A nanobody against a mycobacterial DUF4232 protein

The surface covered by this nanobody consisted mostly of β-strands, rich in hydrophobic side chains and bordered by loops. It belonged to a DUF4232 domain-containing protein from Mycobacterium. All structures and effects on binding described here were inferred by computation, not observed.

Target sequence: MGHRGVTLIFTLAGGAEPCTIAGYAGVDSGAGGPLVHARPTPRGYLGGLPAGVNVAPAVILSISTQGQAIVEGIAVDGEGKPCPTYTDLLVNPPGTTNVVTVSATIEACELQVHPVTAV

Starting nanobody: QVQLQESGGGLVQAGGSLTLSCAVSGLTISNYTMGWFRQAPGKEREFVAAILRNSDRTYYTDSVKGRFTISRDNAKNTVFLQMNSLKPEDTAVYYCAAGNFFGVIMIQNPDPFTYWGQGTQVTVSS

Folding the sequences together gives this model.
């Protein structure tokens, strides 16, 4: 299917107070090709929020709990050409504008991001 | 001084099993995300498995799911990789790694892991 999946882990810094995140991280492609903005996986689709859910579940970040989000690369080109391979992703946690660069290797023409879940 | 020492590698026939061990000193493994990576000749180091700090949550590369199991024994400060149904394509040097990362990382990427063992060779003959 040309799908590529990478797993982002959201971790609370040592000594920080517990906090809550919910919903979708912002994810943009970094170095390696044209800018791709990840779309949230649609509601009711595999990996997305259930249909009819208006409020994403809260995920607590603490010393003992972390968050996870899957970023899915779709390596489909309508002309049969290879998609670029990116070497990082630009990520902002849900509900924030602070962008961090995450080293990641992903081949993609399109990106989707799943909602954050507790792990 | 932090040391990660892998053992348990060797030559095994296809379909066989091996258990790799990673004995750790200088840090407490329960406070670290522990991982196994492998590198075959002429290839880049690739993710095999990880177990999150303070958690039983595990991750595996697709090619080993259902065959490999990562675990840890906190009392012995040791991480294990149980490898079953081994295939020739599993032939590689296997590395144990530890990371106590903060913020956002990709679990499959070796870069966030700060401490590495020296590796143990696994060779699977057909």
């Amino acid at each position: 299917m040309g799908h590529r999946g990478v797993t982002l882990i959201f971790t609370l810094a040592g000594g920080a107070e517990p906090c809550t995140i919910a919903g979708y991280a912002g994810v943009d492609s970094g170095a390696g090709g044209p800018l791709v903005h990840a779309r949230p996986t649609p509601r009711g689709y595999l990996g997305g929020l259930p249909a009819g859910v208006n409020v994403a579940p809260a995920v607590i970040l603490s010393i003992s709990t972390q968050g996870q989000a899957i970023v899915e690369g779709i390596a489909v080109d309508g002309e049969g050409k290879p998609c670029p391979t990116y070497t990082d992703l630009l990520v902002n946690p849900p509900g924030t504008t602070n962008v961090v660069t995450v080293s990641a290797t992903i081949e993609a023409c399109e990106l989707q991001v799943h909602p954050v879940t507790a792990v | 001084q932090v040391q990660l020492q892998e053992s348990g590698g060797g030559l095994v026939q296809a379909g066989g099993s091996l258990t790799l061990s990673c004995a750790v000193s200088g840090l407490t493994i329960s406070n670290y995300t522990m991982g196994w990576f492998r590198q075959a000749p002429g290839k880049e180091r690739e993710f095999v498995a990880a177990i999150l700090r303070n958690s039983d949550r595990t991750y595996y590369t697709d090619s080993v799911k259902g065959r490999f199991t990562i675990s840890r024994d906190n009392a012995k400060n040791t991480v294990f990789l149980q490898m079953n149904s081994l295939k020739p394509e599993d032939t590689a040097v296997y590395y144990c790694a530890a990371g106590n990362f903060f913020g956002v990382i990709m679990i499959q990427n070796p870069d966030p892991f700060t401490y590495w063992g020296q590796g143990t060779q696994v060779t699977v003959s057909s």

Residues are numbered sequentially along each chain, without an antibody numbering scheme. In the starting model, CDR3 ran alongside a target strand, with binder G103, I105 and I107 forming backbone hydrogen bonds to target T11, I9 and T7, respectively. CDR2 lay against target I9, I63, Q68 and V119. Each variant was made from, and compared with, the incumbent, the best design up to that point.

1. The first variant combined R53V, N54R, F101L and N109G, and was predicted to be severely damaging. Binder N54 and N109 had hydrogen-bonded to the backbone at target I63 and S103, respectively, while binder R53 and F101 had only grazed the surface. The variant could not be placed reliably, so the harm could not be traced to one change. The starting design remained the incumbent.

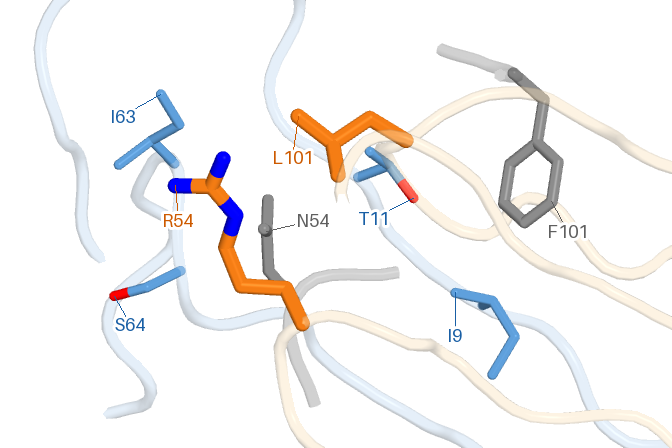
N54R and F101L, overlaid on the earlier pose near target I9, T11, I63 and S64, with old side chains gray, new ones orange and target residues blue. In every panel, a dashed line is a polar contact in that particular model; the text follows the consensus of the predictions, so the two can differ.

2. M106I, alone in CDR3, was predicted to be advantageous. The methionine had rested on target V6 and A104; isoleucine kept both and also reached target L8 and V102. Its branched, less flexible side chain probably fitted this hydrophobic patch more snugly. Although binder N54 lost its hydrogen bond to target I63, the variant became the incumbent.

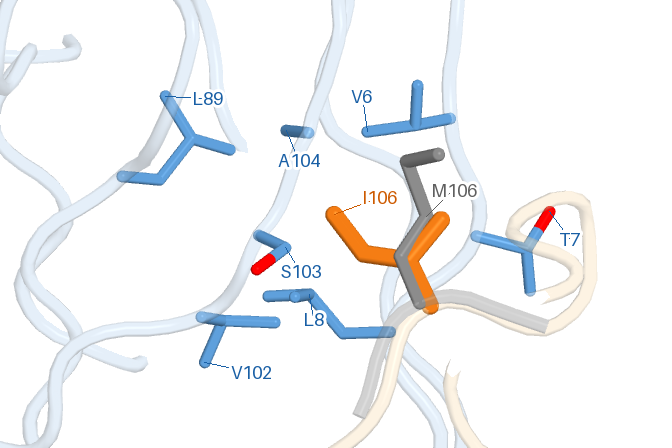
M106I among target V6, L8, V102, A104 and their neighbors.

3. Large predicted damage followed from Y59S with G103Q, and the pair was discarded. Binder Y59, in CDR2, had packed against target T7 and Q68 and hydrogen-bonded to the latter, a reach that serine lacks. Glutamine added a side chain where the binder's backbone met target T11. Either could have explained why no dependable complex emerged.

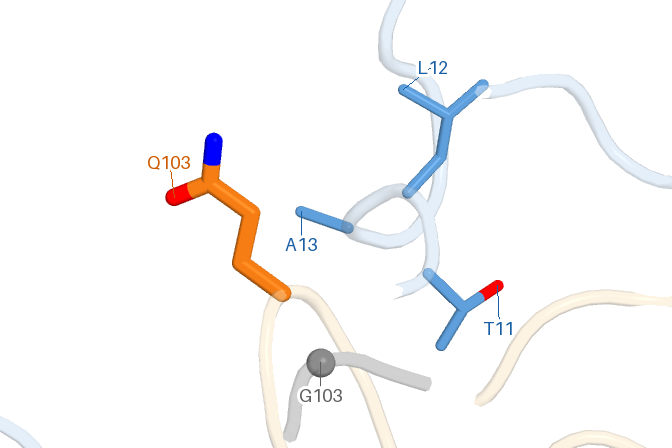
G103Q beside target T11, L12 and A13.

4. R53K, S55G, R57Y and V104L were together predicted to be damaging, plainly though less severely. In CDR3, binder L104 kept the valine's contacts with target L8, F10, V100 and V102 and added V91. In CDR2, Y57 still lay on target V119 but lacked the arginine's hydrogen bond to Q68. Binder K53 brushed only target Q66, G55 gave up a faint contact with V119, and the unchanged L52 came away from I9. The CDR2 losses may have outweighed the extra CDR3 packing, and none of the changes was kept.

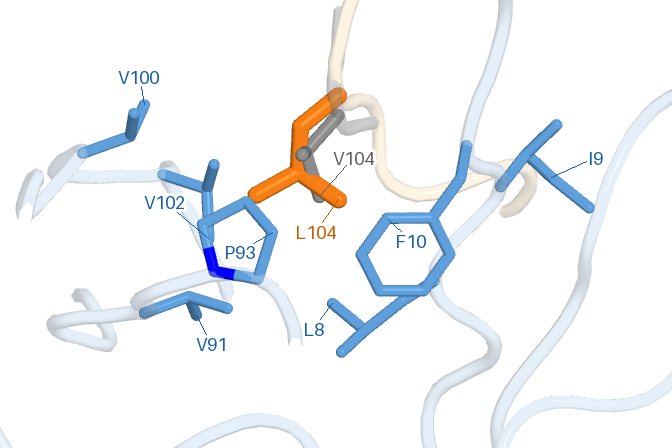
V104L with target L8, F10, V91, V100, V102 and nearby residues.

5. The pairing of N54L with I106F was predicted to be highly damaging and was dropped. Binder N54 had by now only skimmed target I63 and S64, whereas I106 sat against target V6, L8, V102 and A104. An aromatic ring may have been too bulky for that patch, but with no trustworthy pose and a second change present, this remained conjecture.

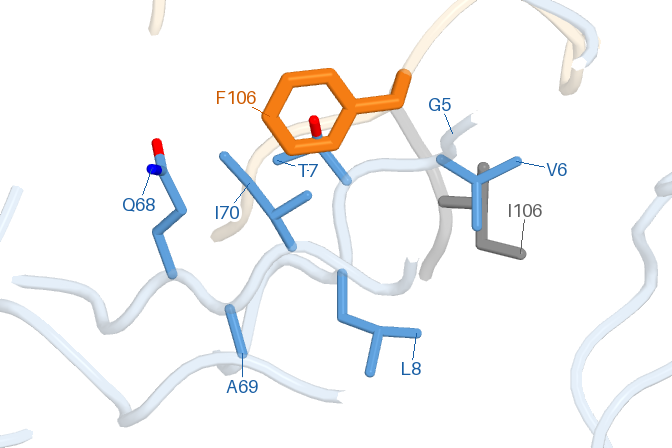
I106F, overlaid on the earlier pose near target V6, T7, L8 and I70.

6. I107A was predicted to be severely damaging by itself. Binder I107 had both paired with the backbone of target T7 and packed against T7 and I9. Alanine can make the same backbone bond, so the failure to find a convincing pose suggested that the side chain mattered, perhaps by covering the paired strands and favoring an extended conformation. Isoleucine stayed.

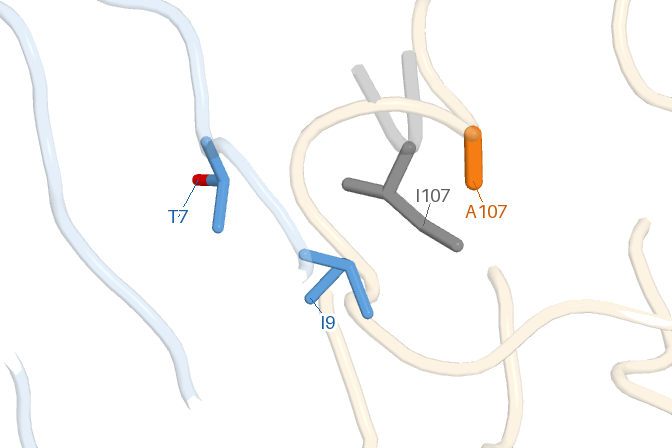
I107A, overlaid on the earlier pose beside target T7 and I9.

7. For N54Q with G103T, the prediction was again of heavy damage, and the incumbent stood. The first change lengthened an amide that had scarcely met the target. The second put a branched side chain on the binder residue bonded to target T11. The binding mode became uncertain, as it had when this glycine was last replaced, but again a second change clouded the cause.

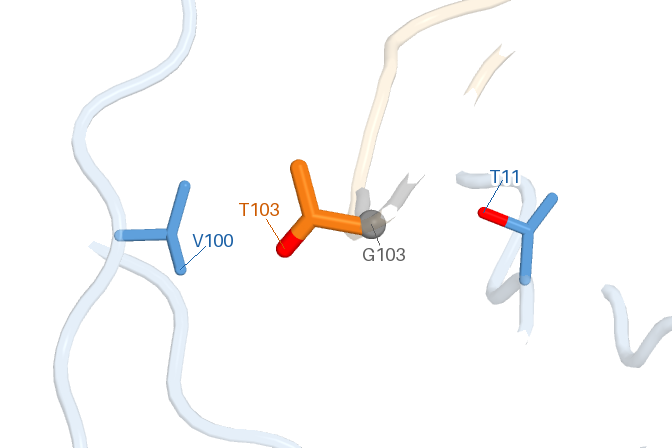
G103T with target T11 and V100.

8. G103A, made alone, was predicted to be severely damaging and was rejected. An added methyl group was enough to leave the complex without a credible arrangement. The glycine's hydrogen bonding to target T11 used only backbone atoms, so the likely explanation was either a lack of room for a side chain or a backbone conformation that glycine adopts most easily.

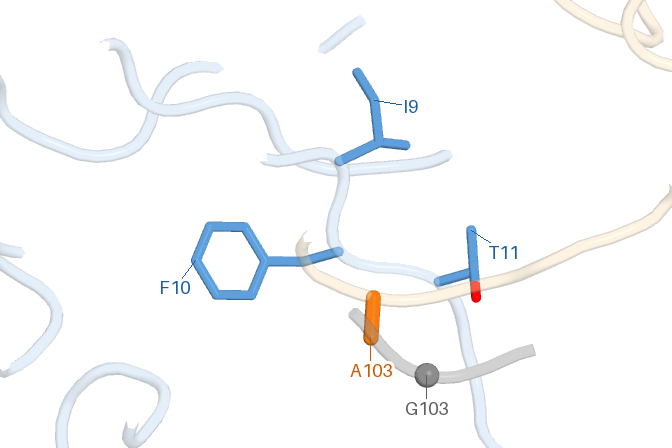
G103A, overlaid on the earlier pose near target I9, F10 and T11.

9. Two CDR2 changes, L52I and Y59Q, were predicted to be strongly damaging, and neither was retained. Binder L52 had lain on target I9 and V119, and Y59 on T7 and Q68. Isoleucine preserved hydrophobicity but moved the branch point, while glutamine could hydrogen-bond but offered no flat ring. Shape may have mattered at either site, though the model was too uncertain to show which.

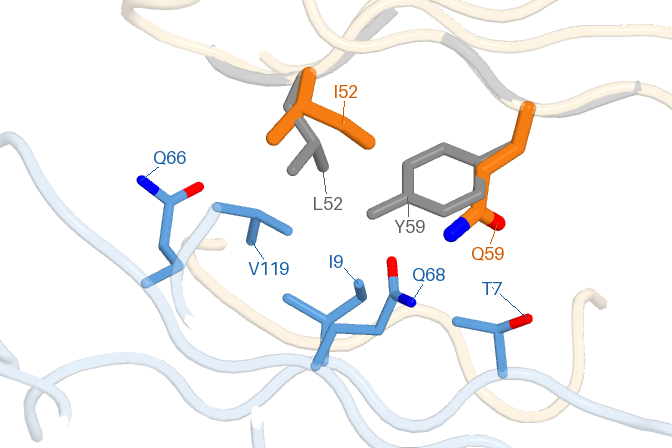
L52I and Y59Q, overlaid on the earlier pose near target T7, I9, Q66, Q68 and V119.

10. The variant carrying Y59L, F102Y, G103F and N109L was predicted to be severely damaging and was set aside. Leucines replaced the binder residues that had hydrogen-bonded to target Q68 and S103, and the ring resting on target G14 gained a hydroxyl. No reliable pose resulted. Given the effect of alanine at binder position 103, phenylalanine there may have been sufficient cause.

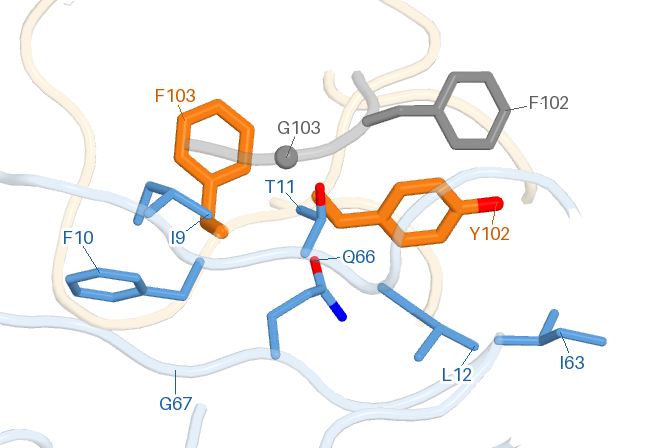
F102Y and G103F, overlaid on the earlier pose near target F10, T11, L12 and I63.

11. Severe damage was also predicted for the single change N109E. Binder N109, in CDR3, had hydrogen-bonded to the backbone of target S103. Glutamate is longer, negatively charged and unable to donate a side-chain hydrogen bond, and any of these differences might have accounted for the loss of a well-defined complex. Asparagine was retained.

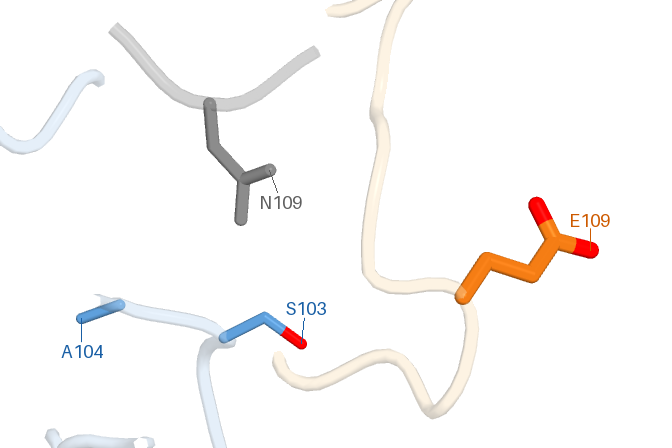
N109E, overlaid on the earlier pose beside target S103 and A104.

12. R57Y, G103V, Q108E and N109S were jointly predicted to be very damaging, leaving the incumbent in place. Binder Q108 had packed on target V6 and hydrogen-bonded to T7, including its backbone; glutamate kept the shape but lost the donor group. The variant could not be positioned with confidence. Because it also altered binder G103 and N109, both already shown to be sensitive, it said little about positions 57 and 108.

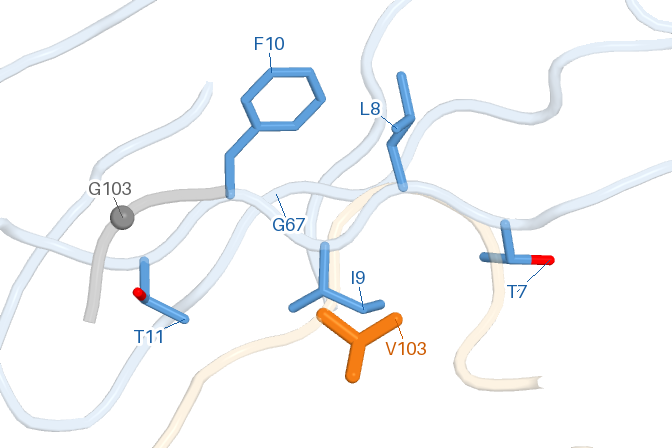
G103V, overlaid on the earlier pose near target I9, F10 and T11.

13. The neighboring changes V104I and I105V were predicted to be advantageous, and both were carried forward. Binder I104 held the valine's contacts with target L8, F10, V100 and V102 and extended to V91 and P93. Binder V105 kept the backbone bond to target I9 but no longer packed against that residue. Both side chains remained β-branched, which suits a strand. Fuller coverage of the hydrophobic patch was the likelier source of the gain, although neither change was tried alone.

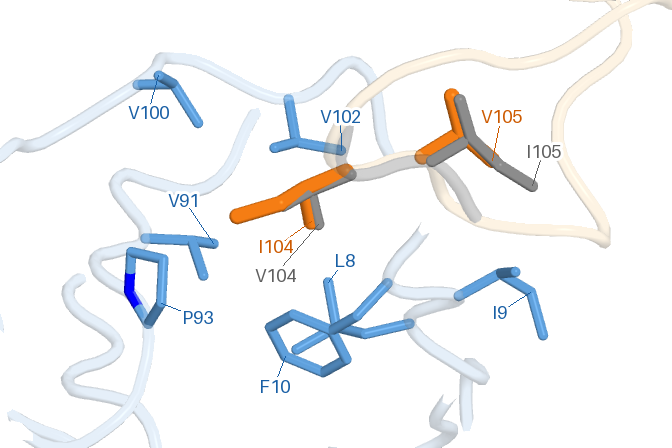
V104I and I105V with target L8, I9, F10, V91, P93, V100 and V102.

14. N54R, R57Y, D111R and F113Y were predicted to be advantageous as a set, and this variant became the incumbent. Binder R54 restored a hydrogen bond to the backbone of target I63, and Y57 stayed on V119 without the arginine's bond to Q68. In CDR3, R111 packed on target S103 but lacked the aspartate's hydrogen bond, and position 113 made no lasting contact with either side chain. Binder Y59 also lost packing on target I9, as did binder I107 on target T7. These mixed contacts did not readily explain the gain. N54R and R57Y had both appeared in rejected variants, a reminder that a combination's outcome need not apply to each member.

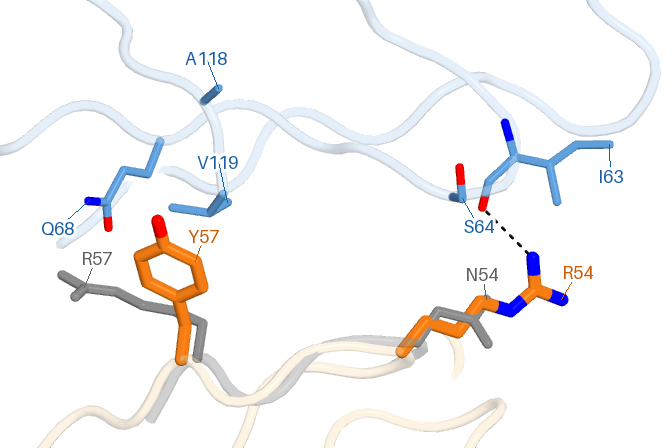
N54R and R57Y with target I63, S64, Q68, A118 and V119.

15. Combining R54N, G103L, V105Y and R111Q was predicted to be severely damaging, so the incumbent was unchanged. The arginines that had met target I63 and S103 gave way to shorter amides, and bulkier side chains entered the binder strand opposite target T11 and I9. No dependable pose was found, as with every other replacement of the glycine.

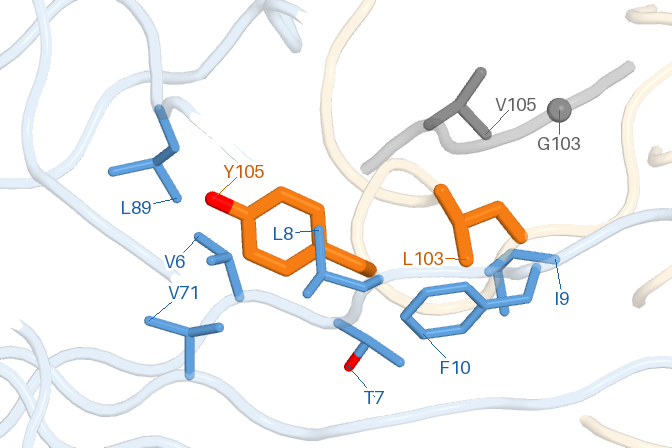
G103L and V105Y, overlaid on the earlier pose near target L8, I9 and F10.

16. Y57F, I104M, V105A and R111L together were predicted to be highly damaging and were not adopted. Binder Y57, on target V119, lost its hydroxyl, and R111, on target S103, lost its charge. Positions 104 and 105 both lost β-branching, which may have loosened the strand and its fit against target L8 and F10. With the pose unresolved, the individual effects could not be separated.

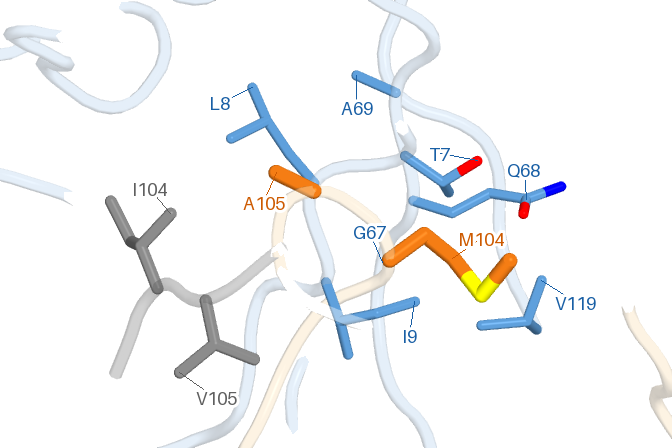
I104M and V105A, overlaid on the earlier pose near target T7, L8 and I9.

The best design was variant 14, which carried N54R, R57Y, V104I, I105V, M106I, D111R and F113Y. It was predicted to be far better than the starting nanobody, and its interface was modelled with confidence.

Final nanobody: QVQLQESGGGLVQAGGSLTLSCAVSGLTISNYTMGWFRQAPGKEREFVAAILRRSDYTYYTDSVKGRFTISRDNAKNTVFLQMNSLKPEDTAVYYCAAGNFFGIVIIQNPRPYTYWGQGTQVTVSS

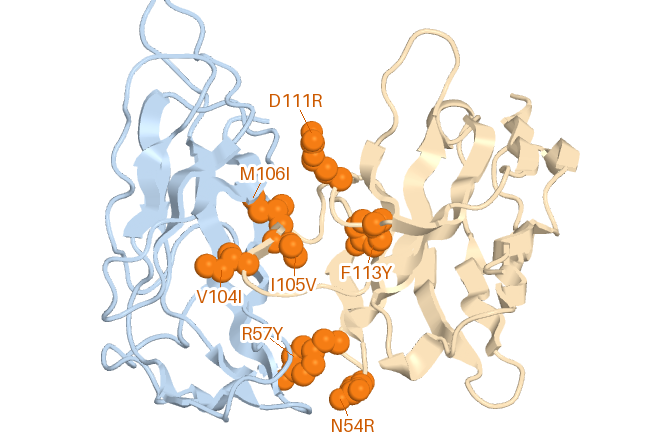
The final complex, with the target pale blue, the binder pale orange and side chains that differ from the start as orange spheres.

Against this target, the predictions favored a CDR3 strand paired through binder positions 103, 105 and 107 with the backbone of target T11, I9 and T7. They favored glycine at 103, a β-branched residue at 105 and isoleucine at 107, covering target I9. Isoleucines at binder 104 and 106 suited the hydrophobic patch that included target V6, L8, F10, V91 and V102, and the binder amides Q108 and N109 supplied hydrogen bonds to target T7 and S103. In CDR2, the preferred design placed L52 and Y57 on target V119, R54 at the backbone of I63 and Y59 at Q68, though these were only varied in combination. The clearest things to avoid were a side chain at binder 103, truncation to alanine at 107 and glutamate at 109. Less firmly, the predictions disfavored replacing Y59, an aromatic ring at 106 and the loss of β-branching at 104 and 105.